The target is a HicB-like antitoxin domain protein from the Terrabacteria group, with the sequence: MQKITSNLPLSYYMELKYQIILIPDPSGGYVATIEELPGCLSQGDSIEEALDNIAEAKELWLECTYENKQEIELPRTSGNFERYIIRYI

The starting design is a 93-residue minibinder: SKFLERLRKFFEGNENMSDEGKKARVAHELTKEVKKAAEEGDEEGLMEIMDDAIEIAKEYGLPVEDLMNVFFAVLKRYGIDYEEFVKKFLKRR

Structure prediction before any mutation:
Amino acid sequence: MQKITSNLPLSYYMELKYQIILIPDPSGGYVATIEELPGCLSQGDSIEEALDNIAEAKELWLECTYENKQEIELPRTSGNFERYIIRYI
Amino acid sequence: SKFLERLRKFFEGNENMSDEGKKARVAHELTKEVKKAAEEGDEEGLMEIMDDAIEIAKEYGLPVEDLMNVFFAVLKRYGIDYEEFVKKFLKRR
Repeated sequence: MQKITSNLPLSYYMELKYQIILIPDPSGGYVATIEELPGCLSQGDSIEEALDNIAEAKELWLECTYENKQEIELPRTSGNFERYIIRYI
Repeated sequence: SKFLERLRKFFEGNENMSDEGKKARVAHELTKEVKKAAEEGDEEGLMEIMDDAIEIAKEYGLPVEDLMNVFFAVLKRYGIDYEEFVKKFLKRR
């Protein structure tokens, strides 16, 4: 019996469009995260670098979670939305 | 090691970096180092990288479990049994 609630293949989740949250870091760079994917983080010295790095982190996160039969939350965003937003803390 | 020294130098030059920023940076660098060693079949290199990850986590107060999860996820991608790896790692120490 599968432990996940979905019969969808890993490729389905890999193609989903999750909004990326960029948080300026005091060091002058950015932390990138995906709210629906707890613990999926990256860092970059620029917006572009942080976005490149989160793409790799997402792949690894999804593979690990899928192989462990854990639930993968679908994107909360719908309709038109920005690929990323900058959140100031 | 070169990996450990590189991280130390980076963090010494970025004292203002947040804990989340530090964790994200180590996870990123760890992924790259583990991929390289796994691709080369460098088991001893993998053992050293695991030692270094534990040491940097201790040194900077980072969650060891999160870093080990990253390490093991990369091993899985390259078909390496993480349980057997950990057994060898523990006997080596």

The site on the target has three parts: a loop carrying D25, P26 and S27, a strand carrying L41, S42 and Q43 with D45 just beyond, and a largely acidic helical surface running from N53 to N68. Binder residues N16, M17 and S18 lie against the loop. The binder's second helix crosses the strand and reaches target N53 and E56, while its fourth helix covers target L60, C64 and their polar neighbors. All structures here are modeled, so every effect on binding is a prediction and not a measurement.

Each candidate carries one or two swaps in the binder and is compared with the baseline, the best design up to that point. The first combines S18P with A24F and is a poorer predicted binder than the starting design. In the baseline, binder S18 hydrogen bonds to target D25 through both backbone and side chain, and binder A24 rests on target L41, S42 and Q43. Proline has neither a hydroxyl nor a backbone NH to donate, and phenylalanine may be too large for the alanine's space. The candidate has no reliable modeled position on the target, and either swap could be responsible.

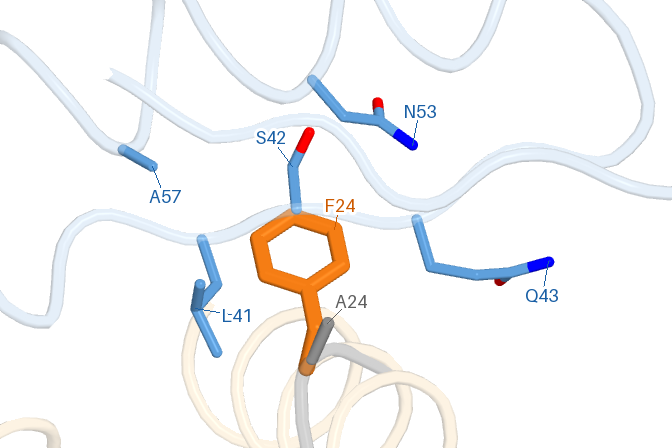
A24F, with the variant laid onto the baseline pose, near target L41, S42 and Q43; the old side chain is gray, the new one orange and the target's residues blue. Here and below, any dashes link polar atoms that lie close in one sampled model; a bond that most other predictions lack is treated as absent in the text.

Pairing M17R with A24P is predicted to destabilize the complex. Binder M17 lies against target S27, and arginine would bring a charge to that contact. Proline at 24 may distort the helix that meets the target's strand. The binding geometry becomes uncertain, so these remain possibilities, and the two effects cannot be separated.

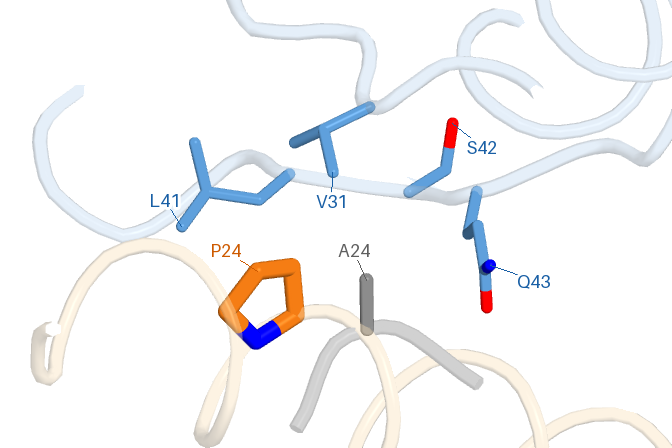
A24P beside target V31, L41, S42 and Q43.

The single swap N14Q is predicted to be deleterious. Binder N14 only grazes target S27, and glutamine keeps the amide while adding one methylene, yet the model no longer settles on a clear arrangement. So faint a contact does not explain the result. Asparagine may instead help shape the binder's own loop.

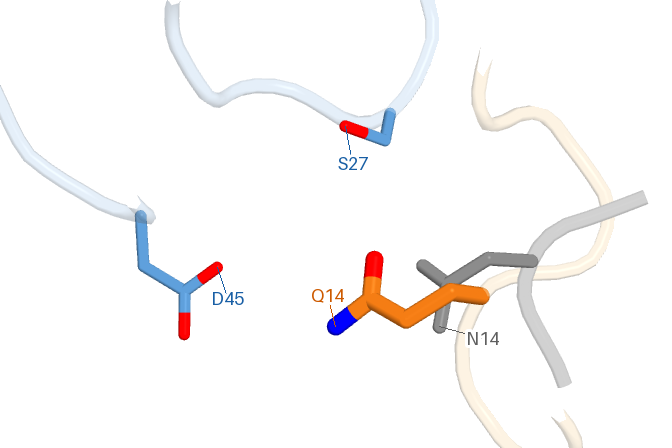
N14Q with target S27 and D45.

Two positions along, N16G gives a poorer predicted binder. Binder N16 sits against target P26. Glycine removes that side chain and makes the backbone more flexible, either of which could account for the lack of a well-defined complex.

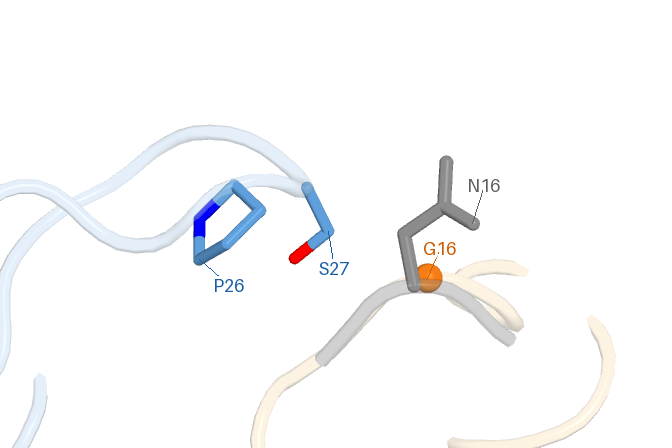
N16G next to target P26 and S27.

In the second helix, H28S is predicted to be neutral. Binder H28 leans on target N53, whereas the shorter serine only brushes S42, Q43 and N53. Elsewhere, binder N14 gains contact with target S27, and binder R77 gains one with target L60 as binder A73 loses its own. The histidine ring appears dispensable here, but removing it brings no advantage and the baseline stays.

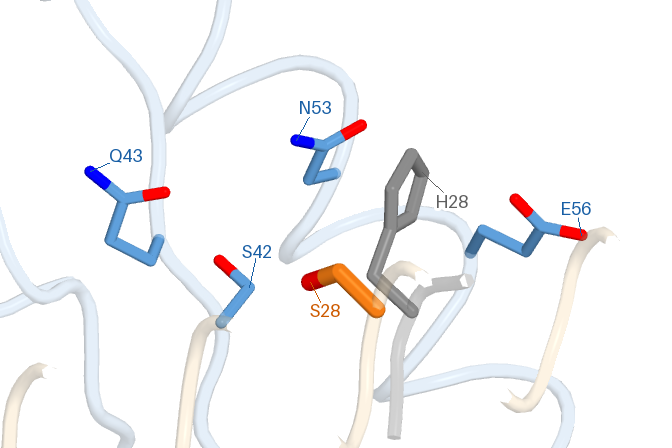
H28S among target S42, Q43, N53 and E56.

The swap R77L, in the fourth helix, is predicted to destabilize the complex. Binder R77 forms salt bridges with target E59 and E63. Leucine cannot pair with either carboxylate, and the candidate finds no convincing placement. A long, positive side chain probably suits this acidic patch better than a purely hydrophobic one.

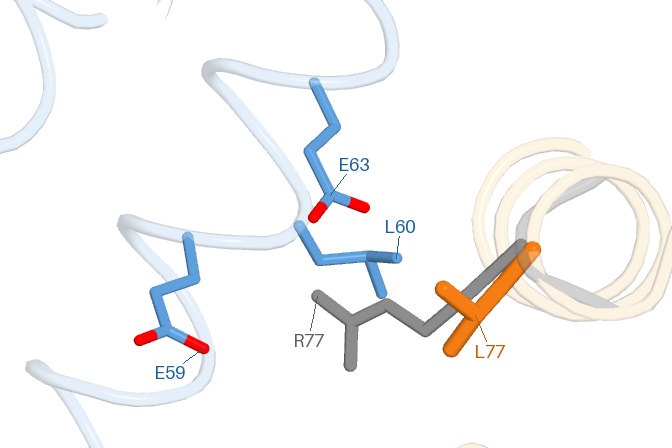
R77L, with the variant laid onto the baseline pose, near target E59, L60 and E63.

A candidate carrying N14S and A24F is a poorer predicted binder, and its position on the target is unresolved. It alters both the light touch of binder N14 on target S27 and the fit of binder A24 against the strand. Both candidates with F24 have now fallen behind, which is consistent with crowding. However, a swap at 14 has already been deleterious alone, so phenylalanine is not established as the cause.

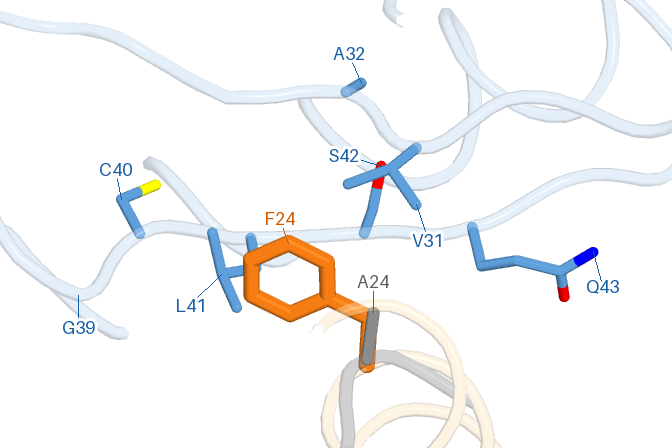
A24F, with the variant laid onto the baseline pose, near target V31, L41, S42 and Q43.

Next comes A27H, which is predicted to stabilize the complex greatly. Binder A27 has no consistent contact with the target, while histidine reaches just far enough to touch target L41 and A57. Binder F72 also comes to rest on target C64. The ring may fill space that alanine leaves open and adjust how the helices sit, although the new contacts are modest for so large an effect. H27 joins the baseline.

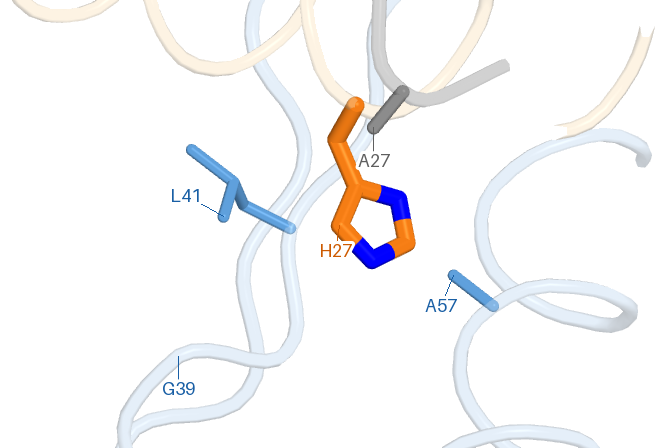
A27H facing target G39, L41 and A57.

At the same position, H27V makes a much poorer predicted binder. Valine still grazes target L41 but does not reach A57, and binder R25 loses its hydrogen bond to target Q43 and its salt bridge with D45. With histidine ahead of both alanine and valine, the position seems to favor the ring's reach or polarity over a short aliphatic group. H27 is kept.

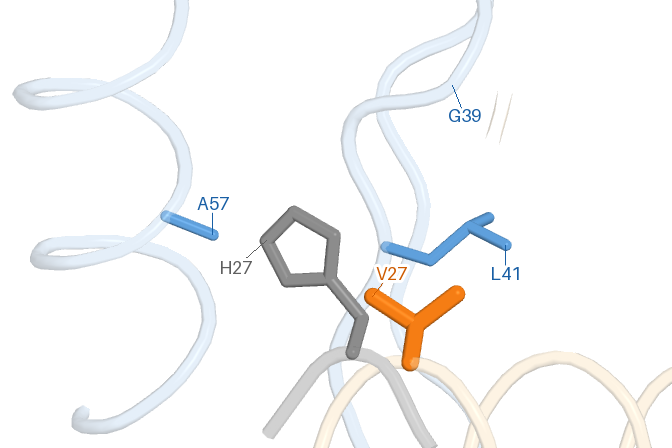
H27V facing target G39, L41 and A57.

For F72I, the predicted effect is neutral. The ring of binder F72 lies across target C64 and E67, while isoleucine makes only glancing contact with C64. Binder R77 picks up contact with target L60, which may offset the loss. The baseline retains phenylalanine.

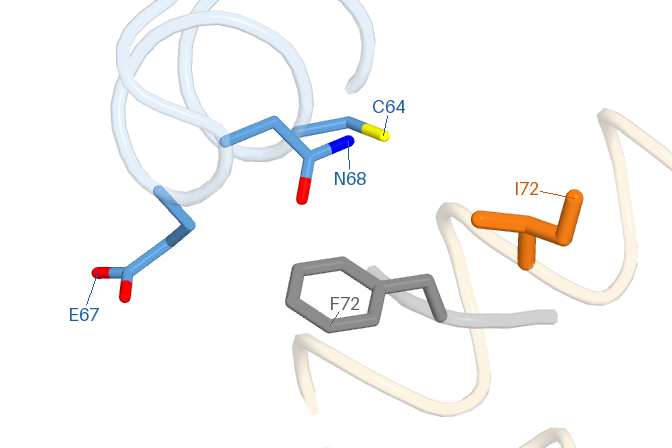
F72I beside target C64, E67 and N68.

Together, S18N and H28D are predicted to be strongly deleterious, and no dependable model of the complex emerges. Asparagine may not reproduce the hydrogen bonds of binder S18 to target D25. Aspartate replaces the histidine on target N53 with a negative charge near an already acidic surface. Since serine is tolerated at 28, loss of the ring alone is an unlikely cause, but the added charge and the loop swap both remain plausible.

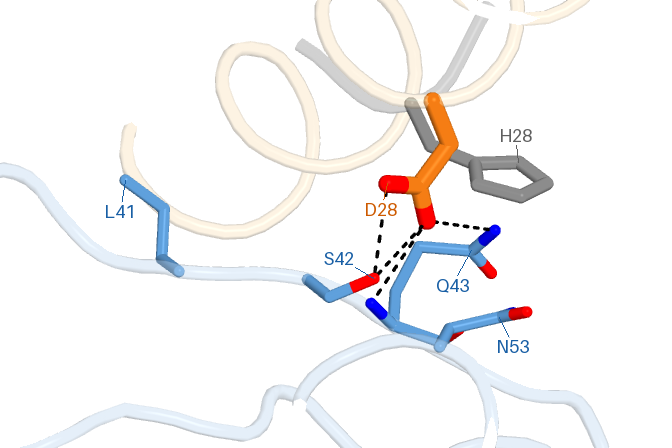
H28D near target L41, S42, Q43 and N53.

With V70M, the candidate is a much better predicted binder. Neither valine nor methionine at this fourth-helix position keeps contact with the target, so the effect is probably indirect, perhaps through packing within the binder. Binder H27 now sits firmly on target L41, binder K35 lies along target E56, and binder R77 rests on target L60. Binder R25 loses its polar bonds to target Q43 and D45, as it does with H27V, so that loss by itself evidently need not be costly. M70 is carried forward.

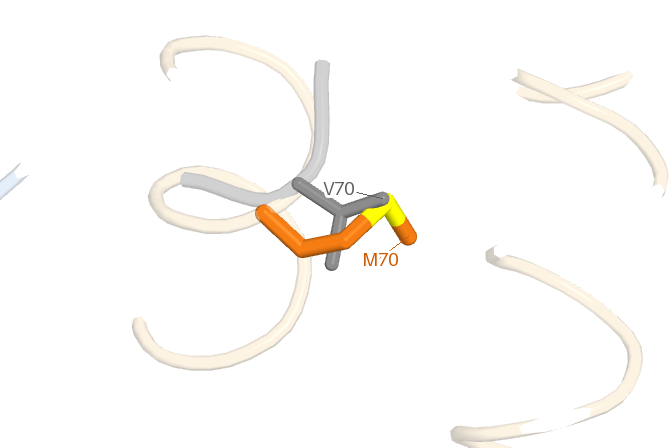
V70M, with no target residue close enough to be drawn.

The combination of N16E and H28V leaves predicted binding about the same. In the current baseline, binder N16 hydrogen bonds to the backbone of target P26 and touches S27, whereas glutamate only skims D25, P26 and S27. Valine at 28 trades target N53 for S42 and Q43. Binder R25 recovers its polar bonds, while binder H27 loosens on target L41. Gains and losses may cancel, and neither swap is adopted.

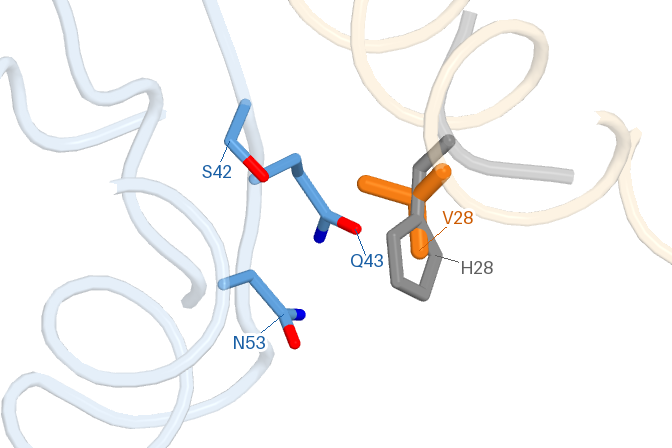
H28V beside target S42, Q43 and N53.

Introducing E20L and K76L is predicted to be beneficial. Binder E20 hardly reaches target V31, but leucine packs against it, a natural match for a nonpolar side chain. Binder K76 both lies along target E67 and forms a salt bridge with it, and leucine keeps only the packing. Binder H27 also loses its close contact with target L41. The new hydrophobic contact is an attractive explanation for the gain, but neither swap is tested alone. Both enter the baseline.

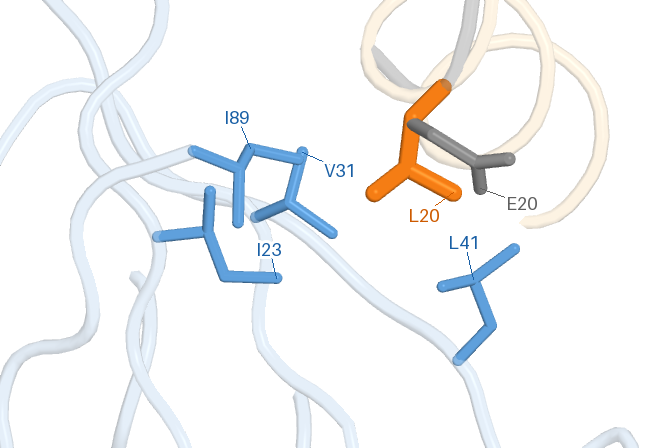
E20L among target I23, V31, L41 and I89.

The swap A73V is predicted to destabilize the complex. Binder A73 touches target L60, and valine extends this to E63 and C64. Other contacts disappear, however: binder A24 with target V31, binder K35 with target E56, and binder F72 with target C64. The branched side chain may wedge the surfaces apart, showing how more contact at one residue can accompany a poorer fit overall. Alanine stays.

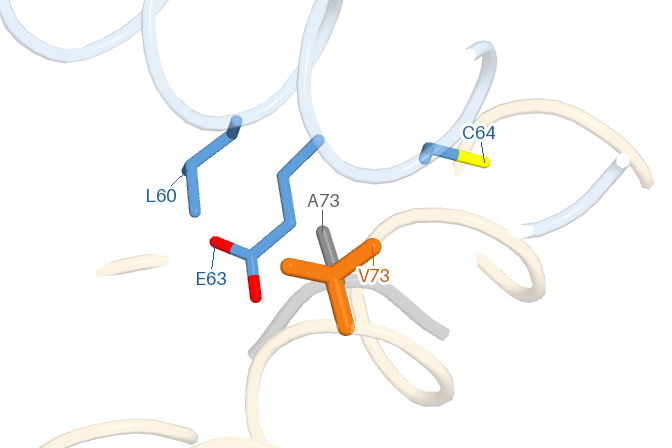
A73V against target L60, E63 and C64.

Finally, F72H is predicted to be neutral. Binder F72 now spans target C64, E67 and N68, while histidine keeps only C64. Like isoleucine earlier, it covers less surface at little apparent cost, suggesting that the contacts with E67 and N68 contribute little. The baseline is unchanged.

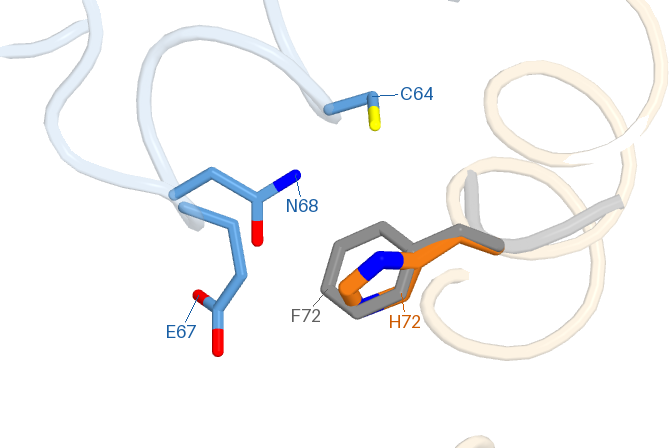
F72H beside target C64, E67 and N68.

The best design therefore carries E20L, A27H, V70M and K76L. It is a much better predicted binder than the starting design, and its interface is modeled with confidence. Its sequence is: SKFLERLRKFFEGNENMSDLGKKARVHHELTKEVKKAAEEGDEEGLMEIMDDAIEIAKEYGLPVEDLMNMFFAVLLRYGIDYEEFVKKFLKRR

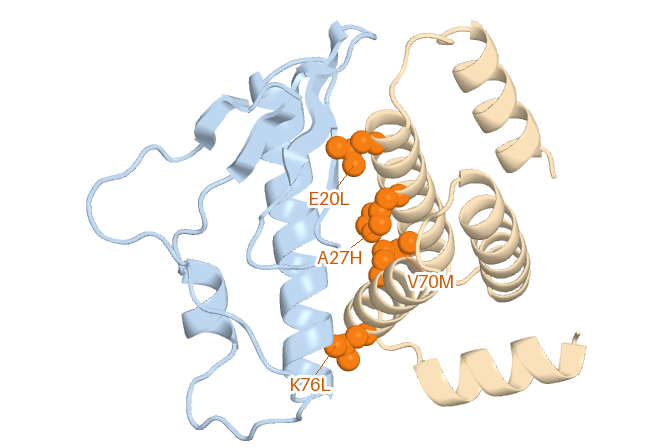
The whole final complex, with the target in pale blue, the binder in pale orange and the side chains that differ from the start as orange spheres.

Against the target's D25 to S27 loop, the predictions favor keeping the binder's original N14, N16, M17 and S18, with serine supplying the hydrogen bonds to D25. Glutamine at 14 and glycine at 16 are disfavored individually. The evidence for 17 and 18 comes only from paired swaps.

Over the target's strands, the predictions favor histidine at binder position 27, near target L41, ahead of alanine or valine. The favored design also has leucine at 20 on target V31, gained together with leucine at 76, and a small alanine at 24. Phenylalanine or proline at 24 and aspartate at 28 appear only in poorer predicted binders, though always with a second swap.

On the target's helical surface, the predictions favor positive charge facing the glutamates, with binder R77 pairing with target E56, E59 and E63, and the untested K35 pairing with E56. Binder A73 and V74 cover target L60, and methionine at 70 appears to support the interface indirectly. Positions 28 and 72 accept some variation. The clearest things to avoid here are trading arginine at 77 for leucine and enlarging alanine at 73 to valine.